User: The target is a DUF218 domain-containing protein from Verrucomicrobiota: MGNAPRTSHTPTAGSSLERAAEGAGEERASPSCQQGEAGDRRFNFRRLLLWFVTALLLYLAWQTLSINRFGFRDDGRSADCAIVLGGAAWHDKPSPVLRERLNHAIDLFQEGRVGALVLTGGKGTGAAYSEGEVARDYCRKRGIPAHALFVEGRSKTTLENLQEAKKILQAQKFQDALIVSDPWHLKRGVLIARRQHIKASPSATTTSRFESFKSRSGFTMRELYLYHVFLILGR

The starting design is a 70-residue minibinder: RRGRRDRRDRRDRRDRDRRDRDRLIRAGKAIIVALLAIGYLQRKKEAANTYDREDNADENFIPLLRLVLA

Here is the predicted structure of the unmutated complex.
């Protein structure tokens, strides 16, 4: 009686199928290859960020230089009027800032460079008079005839100053204007004026009350911000 | 099998490049937001320290931030 051989006793090494996966491609990746790619990618990120920061700093430096130099581009030209950008009024008197703008505008009129003054600026909160009204009285007391003074008393921003001034220029048929303000303000002031379709040129005060480097730096940073607000938002 | 590995490697490179680009964009936005905040605060400081009353309204800052962060 011969027993058939038992085929079920062949030991199956169950590990043979699991060992076939040991050659996974992830394990064959060279550490130096992975480190090289990672190092190059981090270097590229740092380079790109460095170039972005450098370009941004160069742009801001250029804009800072431009803001500080633009106002001194007064070439001595004449215009139909001077538009005096608004500044604070102290009850019935101009602030020192507004006063120096008005003094320059009066000089332009007396030199014959302009035939009229367009005085802008509304009321501050709780103020008895508008900046334009205060400016008119100041110019009248200094010998500017009433027929050469044009006033608006409703504007609250440089944009509104120039929107209201445009209406006066149209009504009087003035073709061009000198924009009168502090030197660092004029890049933005003339840009806004030209966007209102005013043929505008800068004429900066030469006796500005903010002459220290610290004061000028602060106003330059303010003007950098407001300039870009106007470029992006139109306000 | 070889095509599967190549496709996975290309996908992994694309995913890494996308992550690096996203980091750069976030870093750039953060820098711009910081500069806008500094400019906004300096505007308020100078407005309080001067007699120039131009643009004291806060209403422009938030829309500008939304544009940068969009």

Where do they meet?

Reply: The binder's first helix runs along the target's hydrophobic stretch from Phe45 to Leu60, then reaches the target helix bearing Arg222 and Tyr225. A binder loop meets a polar area around target Arg101, Glu131 and Arg188, and the second helix lies by target Leu233. All structures and outcomes here are computed, with no measured affinity behind them. Each candidate is compared with the best design so far, the parent sequence.

User: What does p.Glu46Ala do in the binder's first helix?

Reply: Glu46 rests against target Gly218 and Arg222. The predicted effect is neutral, so the parent sequence stays. Alanine touches target Phe219 and Arg222, while the binder's loop trades some contacts for others. The carboxylate appears dispensable.

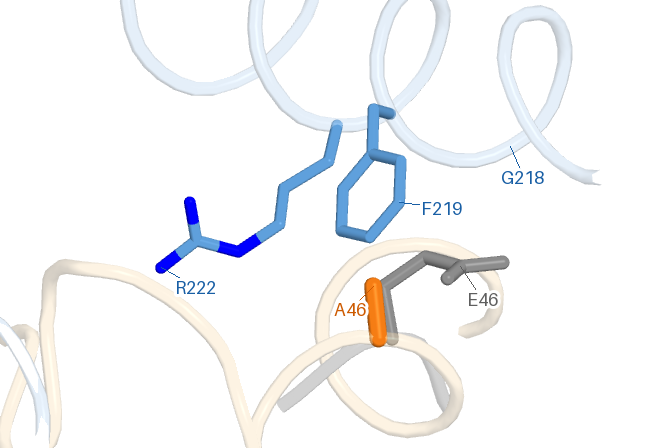
The p.Glu46Ala swap beside target Gly218, Phe219 and Arg222, with the old side chain gray, the new one orange and target residues blue. Each close-up shows one of several predicted models, with close polar atoms joined by dashes; some don't hold up in repeat predictions, and the text doesn't count them.

User: And p.Asn60Phe, in the second helix?

Reply: Asn60 sits against target Val229, Leu233 and Arg235, hydrogen-bonding to the arginine. The swap brings a large predicted loss and is dropped. The binder can no longer be placed reliably, perhaps because a bulky ring crowds this spot and cannot supply the hydrogen bond.

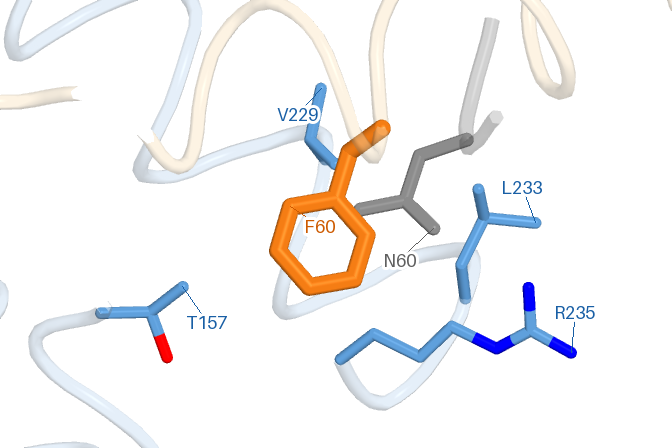
The p.Asn60Phe swap with target Thr157, Val229, Leu233 and Arg235.

User: How does p.Tyr40Trp fare?

Reply: Tyr40, in the first helix, leans on target Tyr225. Predicted binding is essentially unchanged, and the swap is not kept. Tryptophan meets the same partner, suggesting that either aromatic serves.

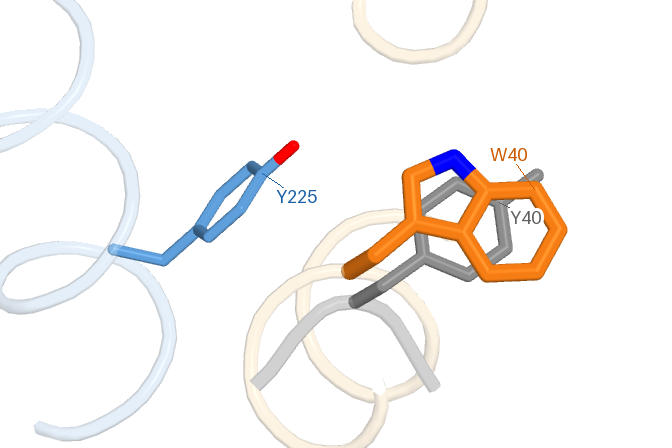
The p.Tyr40Trp swap beside target Tyr225.

User: What about p.Gly39Ala with p.Asp52Gly?

Reply: Gly39 in the first helix grazes target Tyr225, while Asp52 in the loop forms salt bridges with target Arg101 and Arg222. This candidate is computed to be unfavorable and is discarded. No dependable binding geometry emerges. Removing an acid between arginines is a plausible cause, but the added methyl at position 39 could also matter.

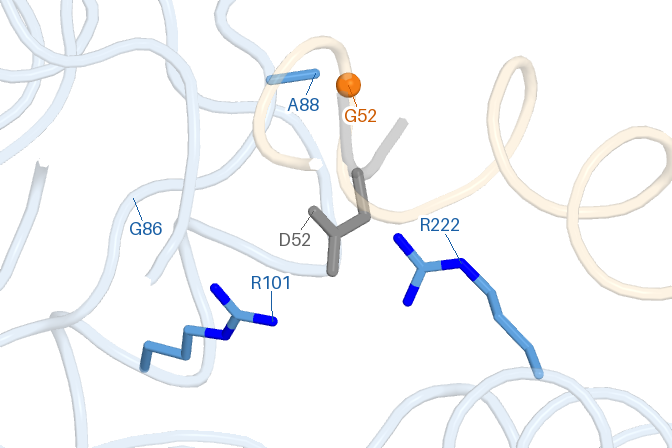
The p.Asp52Gly swap overlaid on the parent's pose, with target Gly86, Ala88, Arg101 and Arg222.

User: What happens with p.Leu24Gly?

Reply: Leu24, in the first helix, nestles among target Phe45, Leu48 and Leu49. The swap is predicted to impair binding, so leucine stays. The variant's placement is uncertain, but glycine probably costs both hydrophobic contact and helix stability.

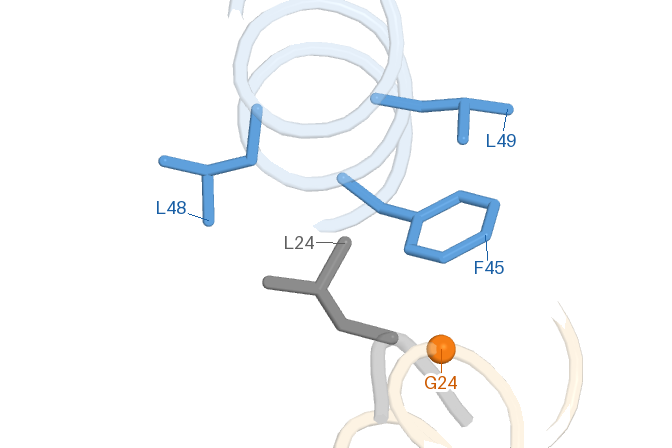
The p.Leu24Gly swap with target Phe45, Leu48 and Leu49.

User: And p.Tyr51Arg together with p.Glu59Met?

Reply: The loop's Tyr51 touches target Trp90, Ser95 and Pro96 and shares a backbone hydrogen bond with target Ala88. Glu59, in the second helix, only brushes target Arg235. The predicted effect is negative, and neither swap is kept. Without a trustworthy modelled complex the cause is unclear, though arginine may be a poor substitute for a ring near the target's own arginines.

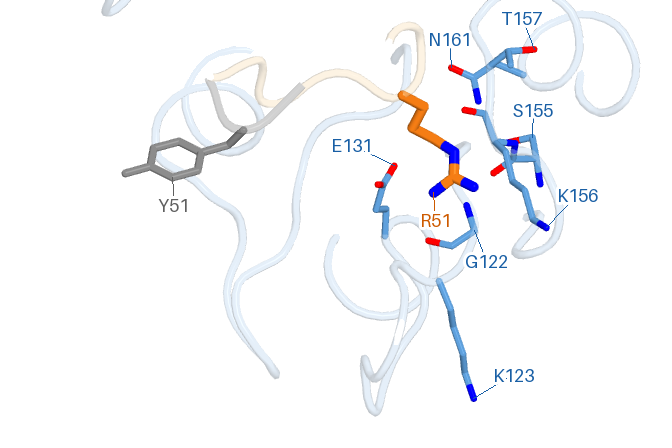
The p.Tyr51Arg swap overlaid on the parent's pose, with target Gly122, Lys123, Glu131 and Lys156 among the residues drawn.

User: What does p.Arg43Val do?

Reply: Arg43, in the first helix, lies against target Arg222, Tyr225 and Leu226. A large predicted gain makes this candidate the parent sequence. Valine keeps the contacts with target Tyr225 and Leu226, and binder Leu36 now reaches Tyr225 too. A compact nonpolar group likely suits this patch, while removing a positive charge beside target Arg222.

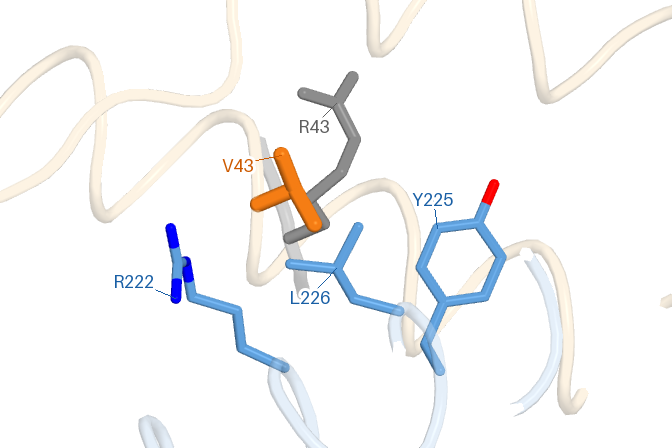
The p.Arg43Val swap with target Arg222, Tyr225 and Leu226.

User: How does p.Glu46Ala behave in this background?

Reply: Here Glu46 contacts just target Arg222. The swap is again computed to be neutral and is left out. Alanine hardly reaches that arginine, and binder Tyr51 exchanges target Trp90 and Val97 for Phe219, apparently an even trade.

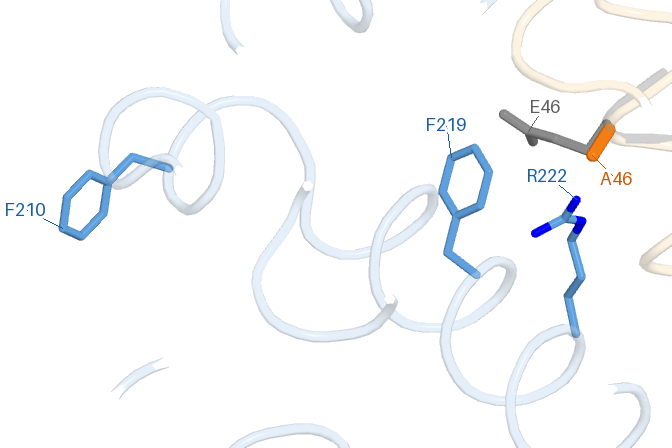
The p.Glu46Ala swap with target Phe210, Phe219 and Arg222.

User: What if p.Glu46Ala comes with p.Thr50Gly?

Reply: Glu46 touches target Arg222, and the loop's Thr50 hydrogen-bonds to target Trp90 through both backbone and side chain. The pair is predicted to stabilize the complex, and both swaps are carried forward. Gly50 retains the backbone bond, while binder Ala46 and Tyr51 meet target Phe219. Since alanine alone is neutral, glycine seems to make the difference, by itself or with alanine, perhaps by letting the loop bend more freely.

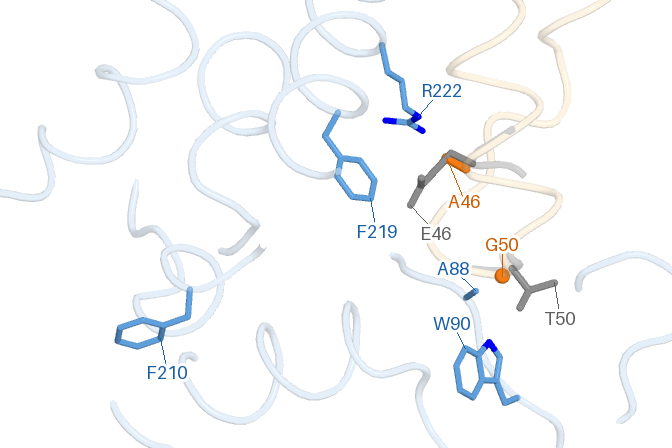
The p.Thr50Gly and p.Glu46Ala swaps with target Ala88, Trp90, Phe210, Phe219 and Arg222.

User: How about p.Leu36Ile plus p.Arg53Pro?

Reply: Leu36, in the first helix, touches target Tyr225. The loop's Arg53 pairs with target Glu131 and hydrogen-bonds to the target backbone at Gly122 and Lys123. There is no clear predicted change, so the parent sequence stands. Isoleucine keeps its partner, but proline has no lasting contact. New hydrogen bonds from binder Tyr51 to target Arg101, Asp182 and Trp184 may compensate.

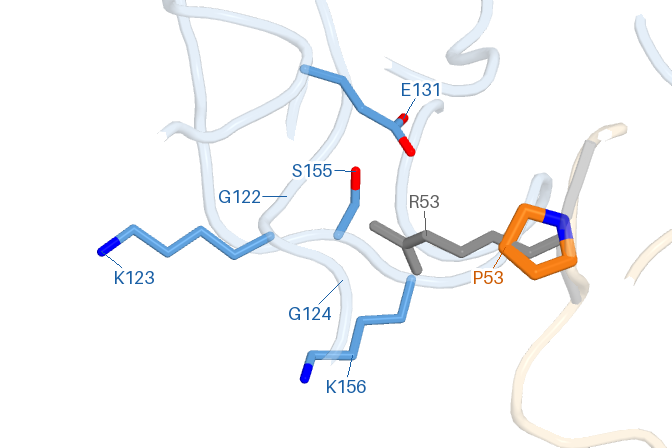
The p.Arg53Pro swap with target residues including Gly122, Lys123, Gly124 and Glu131.

User: And p.Leu24Met with p.Ile32Ala, both in the first helix?

Reply: Leu24 contacts target Phe45, Leu48 and Leu49, and Ile32 contacts target Phe52 and Leu56. Predicted binding stays level, and the pair is not adopted. Methionine only skims target Leu48, and alanine has no steady partner. The contacts do not explain why so little changes.

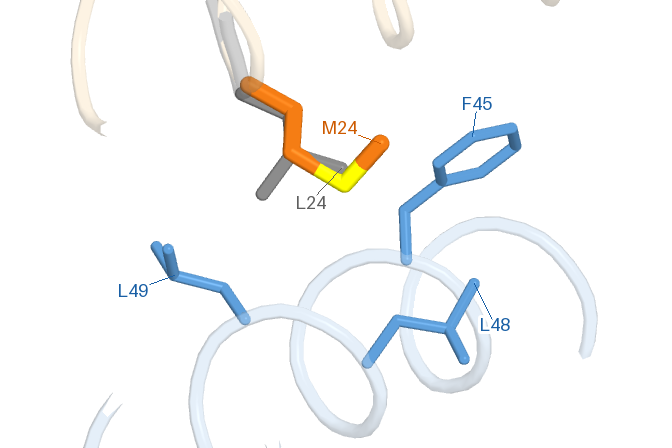
The p.Leu24Met swap with target Phe45, Leu48 and Leu49.

User: What do p.Gln42Lys and p.Pro63Glu do together?

Reply: Gln42, in the first helix, lies along target Gly218, Met221 and Arg222. Pro63, in the second, scarcely reaches target Leu233 and Arg235. This candidate is predicted to improve binding and becomes the parent sequence. Lysine keeps the same neighbors, and glutamate settles against target Leu233. Binder Tyr51 gains hydrogen bonds to target Arg101 and Asp182, as the loop gives up backbone bonds to target Ala88 and Trp90. Replacing proline may steady the helix, but neither swap is tested alone.

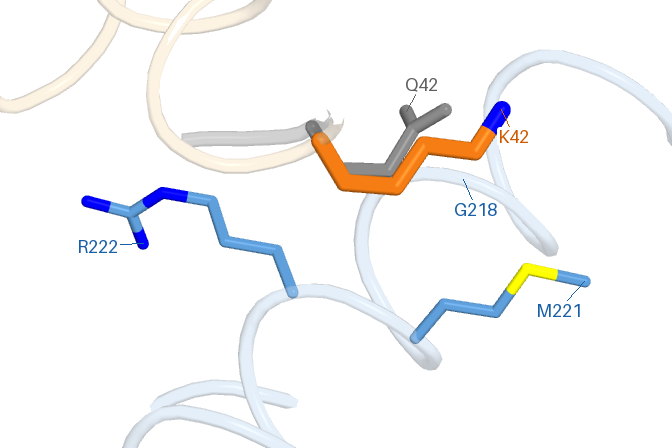
The p.Gln42Lys swap with target Gly218, Met221 and Arg222.

User: What about p.Gly28Phe with p.Leu64Phe?

Reply: Gly28, in the first helix, is just within reach of target Phe52. Leu64, in the second, touches target Tyr225, Ile232 and Leu233. The computed effect is negligible, and neither is retained. Phe28 meets target Leu49 and Phe52, while Phe64 meets target His228, Val229 and Ile232. The extra bulk seems to fit without adding a net benefit.

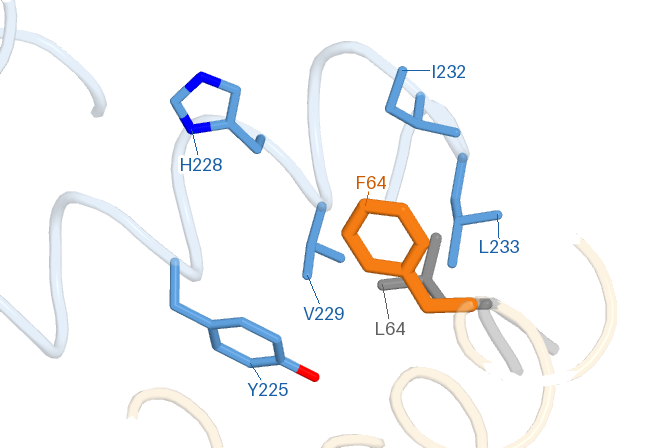
The p.Leu64Phe swap with target Tyr225, His228, Val229, Ile232 and Leu233.

User: And p.Ile31Val with p.Lys42Phe?

Reply: In the first helix, Ile31 touches target Phe52, and Lys42 touches target Gly218, Met221 and Arg222. Neither gain nor loss is predicted, so the parent sequence remains. Valine shifts to target Val53, and phenylalanine keeps lysine's partners, suggesting that position 42 does not need a charge.

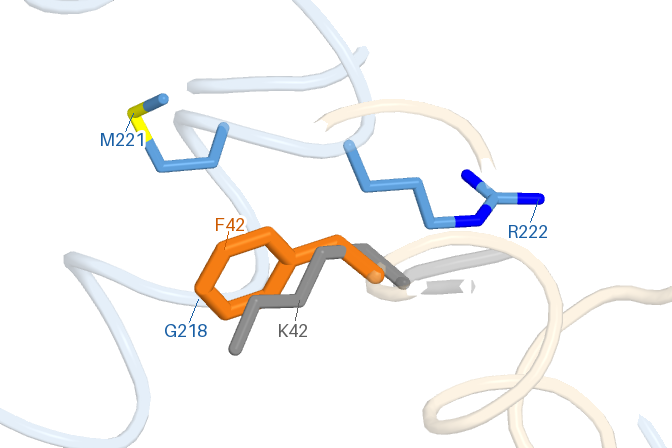
The p.Lys42Phe swap with target Gly218, Met221 and Arg222.

User: How does p.Ile38Val fare?

Reply: Ile38, in the first helix, makes only glancing contact with target Met221. The predicted effect is neutral, and isoleucine stays. Valine is equally peripheral, which probably explains the tolerance.

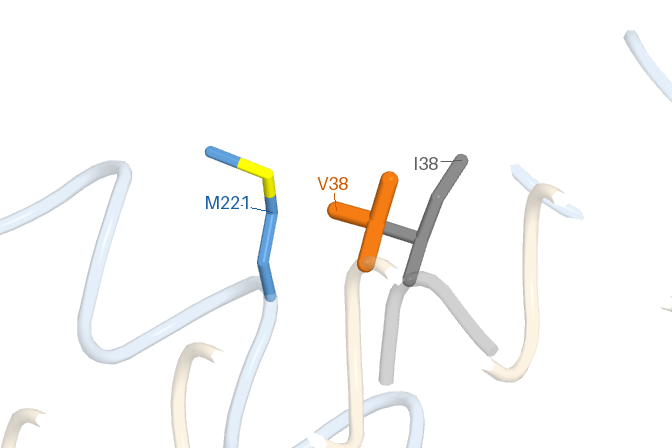
The p.Ile38Val swap beside target Met221.

User: What about p.Leu36Val with p.Asp52Glu?

Reply: Leu36 rests on target Tyr225. Asp52 forms a salt bridge with target Arg101, and its backbone hydrogen-bonds to target Arg222. Computed binding is about the same, so the pair is set aside. Valine keeps its contact, and glutamate preserves the salt bridge but approaches the like-charged target Asp182. Binder Tyr51 returns to target Ala88 and Trp90. Retaining the acid may be what makes this tolerable.

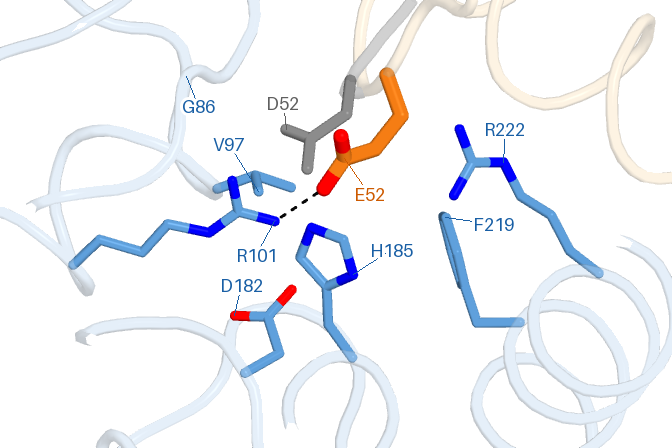
The p.Asp52Glu swap with target residues including Arg101, Asp182 and Arg222.

User: Which design ranks best overall?

Reply: It carries p.Gln42Lys, p.Arg43Val, p.Glu46Ala, p.Thr50Gly and p.Pro63Glu, with a confidently modelled interface and a large predicted gain over the start.

Its sequence is: RRGRRDRRDRRDRRDRDRRDRDRLIRAGKAIIVALLAIGYLKVKKAAANGYDREDNADENFIELLRLVLA

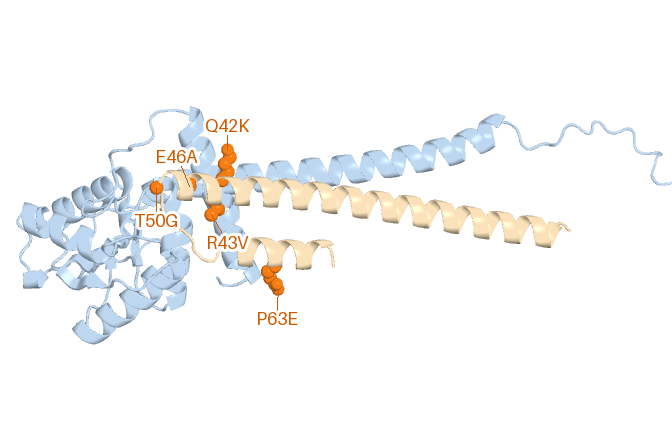
The whole final complex, with the target pale blue, the binder pale orange and side chains that differ from the start as orange spheres.

User: What does this target want from a binder?

Reply: The predictions favor nonpolar helix faces flanking a polar loop. Binder Leu24, Ile31, Ile32 and Leu35 cover the target's hydrophobic stretch, while binder Leu36, Tyr40 and Val43 gather around target Tyr225. The clearest preference is for a compact nonpolar residue over arginine at position 43.

In the binder's loop, they favor glycine at 50, alongside helical Ala46, and retaining tyrosine at 51 and an acid at 52, although that evidence comes from paired swaps. Binder Glu54 pairs with target Arg188 but is never varied. In the second helix, they favor small, polar Asn60 and a hydrophobic residue at 64, with Glu63 preferred to proline when accompanied by Lys42.

The predictions argue against a bulky ring at binder position 60, glycine at 24 and, less certainly, arginine at 51 or glycine at 52. Larger aromatics at 28, 40, 42 and 64 are tolerated in the candidates shown, but bring no predicted gain.